# A helical minibinder against a Bacillota sigma factor

The target is an RNA polymerase sigma factor from Bacillota, possibly a single domain of it. Sigma factors direct bacterial RNA polymerase to promoters.

Target sequence: MNSQLSQEAAREMFEQYSPYVYRTAWLLTKSDALADDITQETFIQAFRKYGTYNPDKPFKPWIYKITLNTMRNMVRKRQWLTLFGIMPEQADERSAEHVVMEGEEQAQLRKEIDRLPRKLREVIVLHFYAGLKLGEAAEALEIPLGTCKSRLHAGLTKLRKQVPQNDFFQYRKGGDEVYDRG

Starting binder, a 66-residue miniprotein with three helices: SLLKLFSSVLNAYLEDDDDDDDDDDDDKDGGEELLREVFQLMPSGDPKKLKKKIKKLKKRFEKYLQ

A model of the two together, with the target as the first chain:
Amino acid sequence: MNSQLSQEAAREMFEQYSPYVYRTAWLLTKSDALADDITQETFIQAFRKYGTYNPDKPFKPWIYKITLNTMRNMVRKRQWLTLFGIMPEQADERSAEHVVMEGEEQAQLRKEIDRLPRKLREVIVLHFYAGLKLGEAAEALEIPLGTCKSRLHAGLTKLRKQVPQNDFFQYRKGGDEVYDRG
Amino acid sequence: SLLKLFSSVLNAYLEDDDDDDDDDDDDKDGGEELLREVFQLMPSGDPKKLKKKIKKLKKRFEKYLQ
């Protein structure tokens, strides 16, 4: 009996999840325009398909699966347009205005996330930003849990290498915040 | 600093083998939850622009519902 999505419930669904859907798409596509389009289409599809949503299953994996499917379709269409010269190739379409409004360290961490291979970035974004358990992220990505775990580990390992460690590198690793009690 | 915190928490998380059978996801020795909190501090874009975009999308979604 899940075919009765009231306007109020739909509005609450949108308000609760749209910031995370947008952030997920934004981090994955590196495009303001795609993130807007993906978010909008995600909730249109979620509303249309809500009658087929099984309430015995978690909601987050369901809506993020719609998000990822929408993203893949729009990225594929964009790649087609790029191939035929209709659209610029592979530009990061997130403007310098994000840099102006971010703190420097926050922007640096985001840039290191951006440098990750897409498959690794997807797991990190779904698990840590979207808040999915790894099993839920694996379900939304349609990959085995072991693959999801190995991609998480590989992505975090790459981030460890990419984040500047030479400022505070090793003598904090062995102790708390006290380097040497002497 | 955020980068120093991230690096420290990330190193601790990776040094600890987190493949234990802990499906509870919140209480994995605290390292995973702390790493999640640090990731949540990372900007996903300008906060004011994000709020504006959500507001615009909410209006479009409400029209769709009508």

The site is largely helical. It combines the target's hydrophobic L109, I113, L156 and L159 and aromatic F128 and Y129 with polar residues such as E105, Q106, H127 and R160. Every structure and outcome described here is computed, not measured. Each round alters the current lead, which is initially the starting binder, and is judged against it.

## The contact helices and the chain around them

Round 1 pairs L14->W with E32->F, and predicted binding gets worse. In the lead, L14 rests against target L156 and R160, while E32 hydrogen-bonds to target H127. The variant cannot be placed reliably on the target. Crowding by the rings or loss of the polar partner could be responsible, but the swaps are not tested separately.

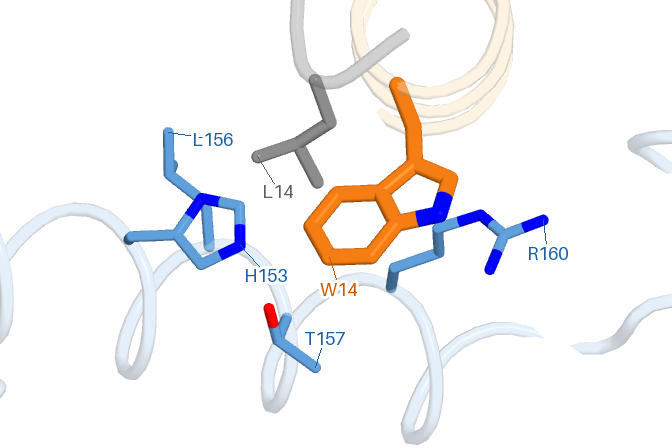
L14->W beside target H153, L156, T157 and R160, with the old side chain gray, the new one orange and target residues blue. Here and below, any dashes link polar atoms that lie close in one sampled model; the description keeps to bonds found in a majority of the models.

Round 2 makes Q66->D, after which modelled binding appears unchanged. The binder's terminal glutamine only grazes target Q7, and aspartate finds no lasting partner. A backbone hydrogen bond from binder F39 to target Y129 also disappears, at no evident cost.

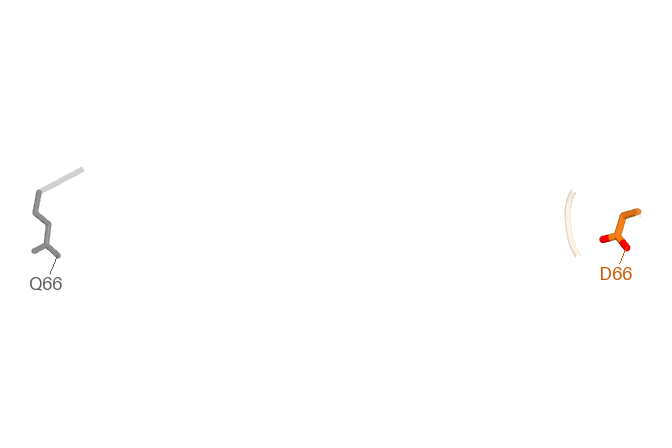
Q66->D, with the old binder laid onto the new pose and no target residue close enough to draw.

In round 3, the model suggests that D19->W leaves recognition of the target intact. Neither residue holds a steady contact from this binder loop, although binder K4 now meets target N166. A large hydrophobic ring presumably offers little without a surface to settle against.

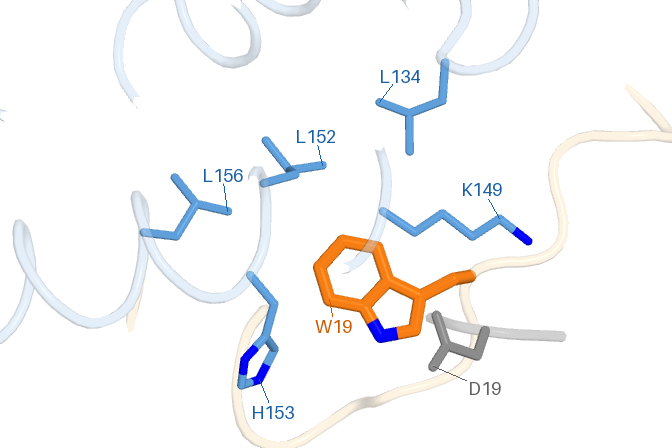
D19->W with target L134, K149, L152, H153 and L156.

The R36->K variant of round 4 probably binds as strongly as the lead. On helix 2, lysine keeps the positive charge and the contact with target F128, but gives up arginine's hydrogen bond to target H127. That bond seems dispensable in this pose.

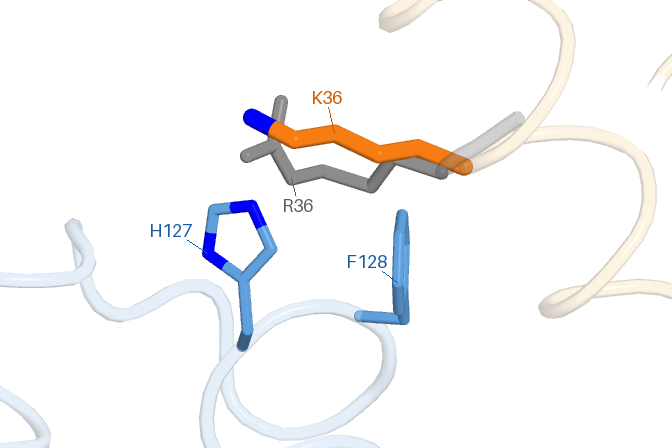
R36->K beside target H127 and F128.

Round 5 combines L3->Q and L10->M, which probably leave the binder holding the target less tightly. Both leucines belong to helix 1: L3 lies against target E105, Q108 and L109, and L10 against L156, L159 and R160. No dependable pose emerges for the variant. Polar glutamine and flexible methionine may fit these greasy surfaces less well, though their separate effects are unknown.

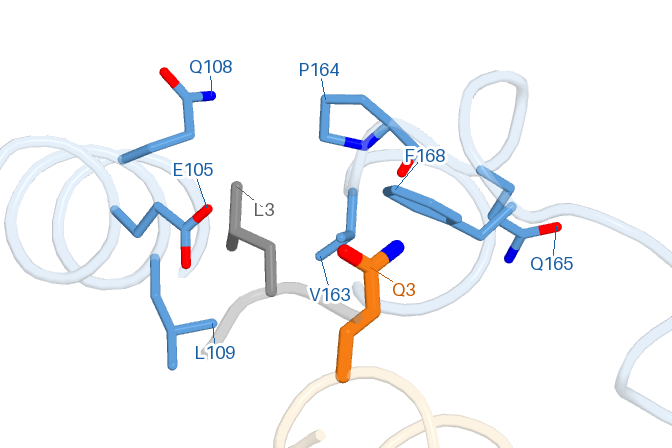
L3->Q, with the variant laid onto the earlier pose, near target E105, Q108, L109, V163 and Q165.

Following L50->M and L65->I in round 6, the binder is predicted to bind as strongly as before. These helix 3 swaps preserve both hydrophobic character and contacts: position 50 still touches target Y22, and position 65 still meets Q7, A10 and F47. The starting binder remains the lead.

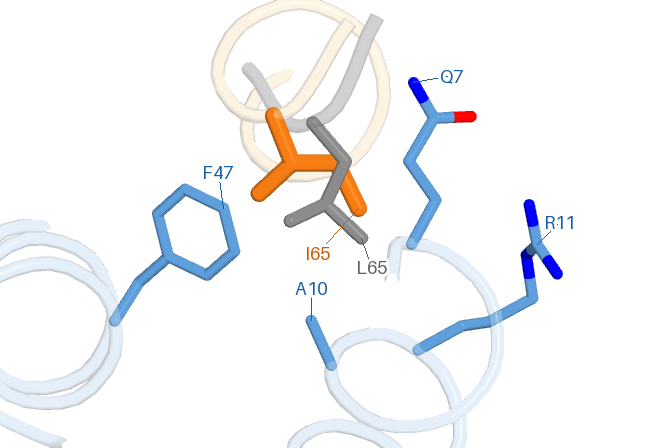
L65->I among target Q7, A10, R11 and F47.

## Helix 2 and the adjoining loop

With P43->F in round 7, predicted binding gets far better. Proline, at the end of helix 2, sits against the target's polar E102 and Q106. Phenylalanine instead reaches target L27, I113 and Y129, and the pose shifts, letting the backbone of binder G45 hydrogen-bond to Q106. Burying an aromatic ring among hydrophobic side chains plausibly explains the gain, and removing proline's backbone constraint may help. This variant becomes the current lead.

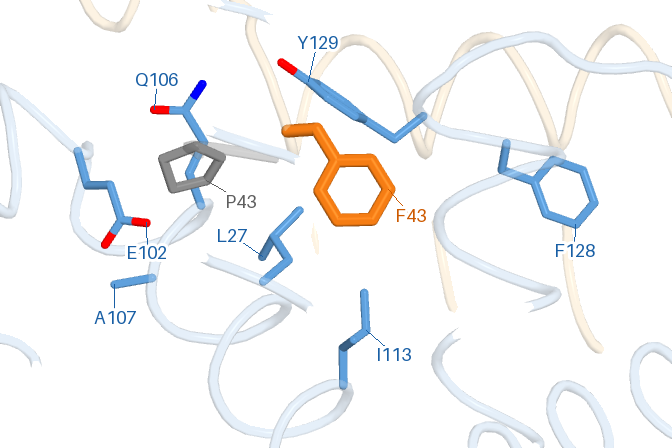
P43->F with target L27, E102, Q106, I113 and Y129.

Round 8 introduces L35->Y, and modelled binding is sharply reduced. Leucine nestles against target F128 and L156, whereas tyrosine only brushes F128. The binder moves, losing the hydrogen bonds from its Q40 to target F128 and from its G45 to target Q106. The space appears too confined for a rigid ring with a polar tip, and the lead keeps L35.

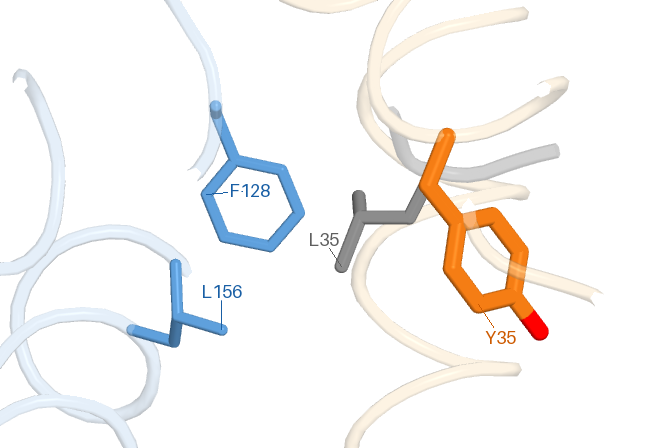
L35->Y beside target F128 and L156.

In round 9, the model indicates that S44->V with G45->R enhances recognition. In this loop, S44 makes only glancing contact with target Q106 and Y129, while G45 supplies the backbone bond to Q106. Afterwards V44 provides that bond and R45 lies against target M101. As the pose adjusts, binder S1 and N11 gain hydrogen bonds to target E105 and R160, respectively. The benefit may come from reseating the whole binder, and both swaps enter the lead with neither singled out.

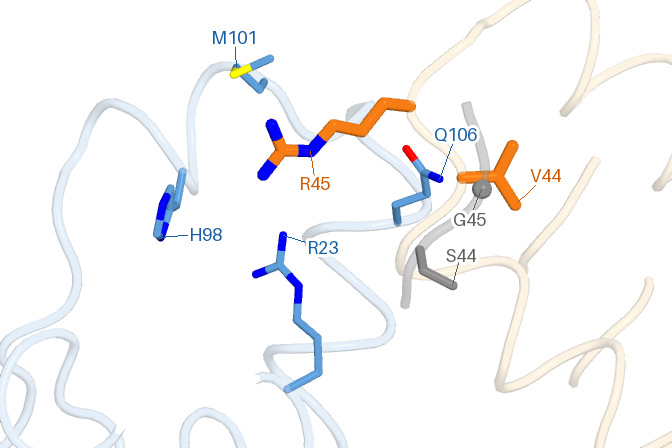
S44->V and G45->R, with the old binder laid onto the new pose, near target R23, H98, M101 and Q106.

The round 10 variant, carrying A12->R, D19->S and M42->L, probably binds as strongly as the lead. Positions 12 and 19 have no persistent partner before or after. Leucine at 42 covers the same target L109, R110 and I113 as methionine and adds a backbone bond to R110, suggesting that either hydrophobic chain fits. The swaps are not kept.

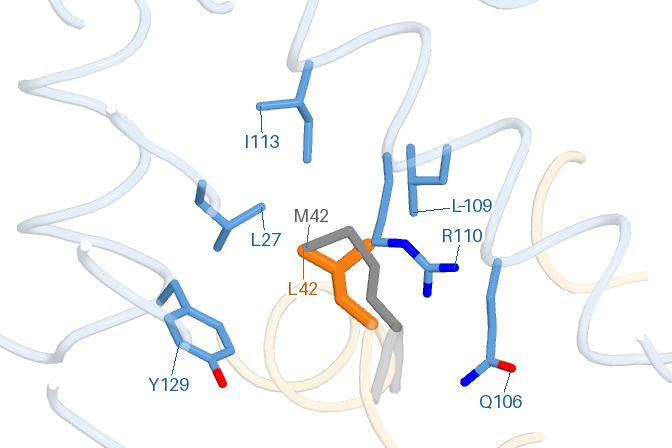
M42->L among target L27, L109, R110, I113 and Y129.

## The rim and the aromatic patch

Round 11 brings D17->E, Q40->A and Q66->N, which probably leave the binder holding just as tightly. The longer glutamate turns a marginal touch on target H153 into a hydrogen bond, while alanine forfeits Q40's bond to the backbone of target Y129. Position 66 stays unengaged. Gain and loss may cancel, or both may be minor, and the lead is unchanged.

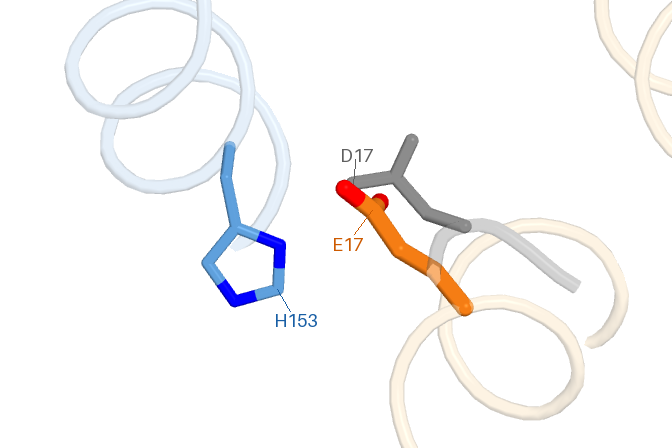
D17->E beside target H153.

Following S1->Y, F43->I and L65->F in round 12, the binder is expected to bind much more weakly. Tyrosine loses serine's hydrogen bond to target E105. Isoleucine retains target R23 and Y129 but trades L27 for Y20, and position 65 is by now out of steady contact with either side chain. Losing the ring at 43 is a plausible cause given round 7, but the change at position 1 could also matter. The variant is set aside.

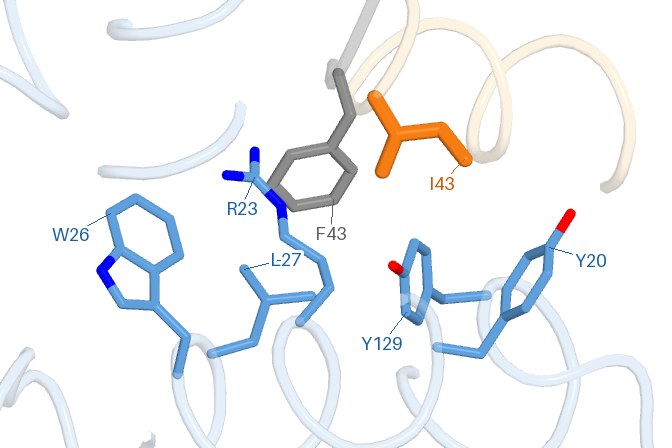
F43->I among target Y20, R23, W26, L27 and Y129.

Round 13 makes K4->R, L41->F and Q66->S, and predicted binding gets better. Arginine drops lysine's contact with target N166, F41 keeps leucine's backbone bond to target Q106, and position 66 remains free. These local contacts do not explain the gain. Elsewhere, binder Q40 acquires a hydrogen bond to target R23 and binder M42 reaches target L27, hinting at a closer fit of helix 2. All three swaps join the lead.

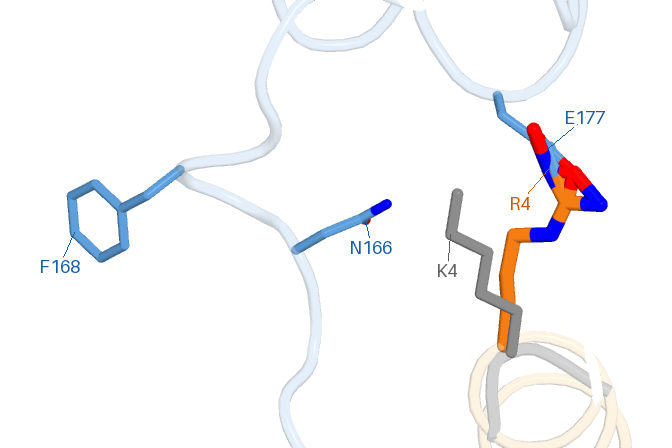
K4->R with target N166, F168 and E177.

After L3->M, E32->D and R36->K in round 14, modelled binding is greatly reduced. Local contacts survive: M3 keeps leucine's partners and adds target V163 and a backbone bond to E105, D32 still bonds to target H127, and K36 still touches target F128. The pose shifts, however, and binder F39 loses both its packing and its backbone bond with target Y129. The lead stands.

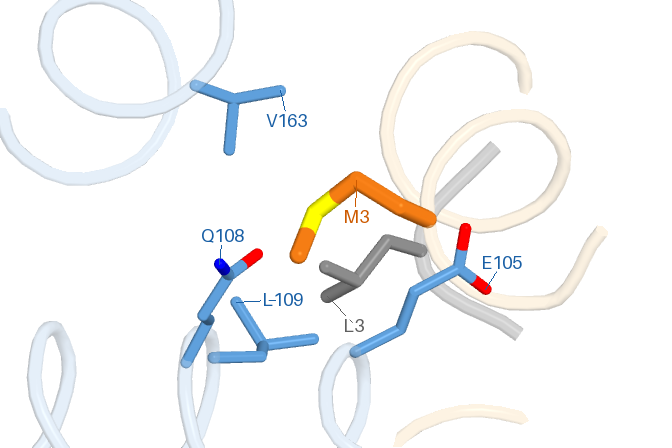
L3->M among target E105, Q108, L109 and V163.

In round 15, the model indicates that R36->K alone severely impairs recognition, so arginine stays. Lysine still meets target F128, yet the binder moves, F39 again parts from target Y129, and binder D17 loses a hydrogen bond to target H153. This swap could therefore account for the loss in round 14. Since it is neutral in round 4, its effect evidently depends on the rest of the binder. Arginine's broad guanidinium group may help steady the newer pose, although its direct contact does not show how.

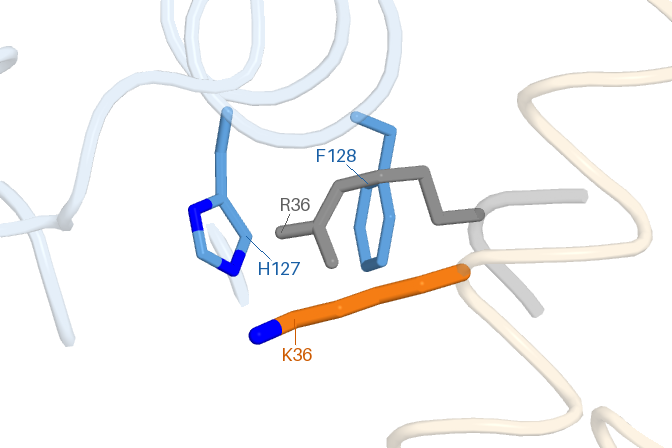
R36->K next to target H127 and F128.

## The interface as a whole

The best design is the lead from round 13, which carries K4->R, L41->F, P43->F, S44->V, G45->R and Q66->S. It has a confidently modelled interface and is predicted to bind far better than the starting binder.

Final sequence: SLLRLFSSVLNAYLEDDDDDDDDDDDDKDGGEELLREVFQFMFVRDPKKLKKKIKKLKKRFEKYLS

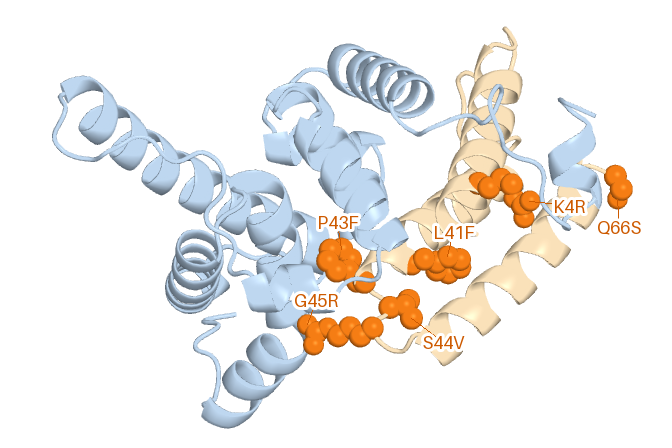
The final complex, with the target pale blue, the binder pale orange and side chains that differ from the start as orange spheres.

The predictions favor a hydrophobic face built from helices 1 and 2, with helix 3 retaining only a contact between binder L50 and target Q106. Binder L3, F6, L10 and L14 run along the target from L109 to L156 and R160. Binder F39 sits centrally among target I113, I124, F128, Y129, L156 and L159. Position 35 favors a compact leucine, 42 accepts methionine or leucine, and 43 favors an aromatic ring against target R23, W26, L27 and Y129.

Around this core, the preferred design places polar S1, D17, E32 and Q40 opposite target E105, H153, H127 and R23, respectively. It keeps arginine at 36 and offers backbone hydrogen bonds to target Q106 from positions 41, 42 and 44. Positions 12, 19 and 66 appear tolerant. The predictions argue against tyrosine at 35 and, in this pose, lysine at 36. On the less direct evidence of combined swaps, they also discourage bulky rings at 1, 14 and 32, replacing L3 and L10 together, and giving up the ring at 43.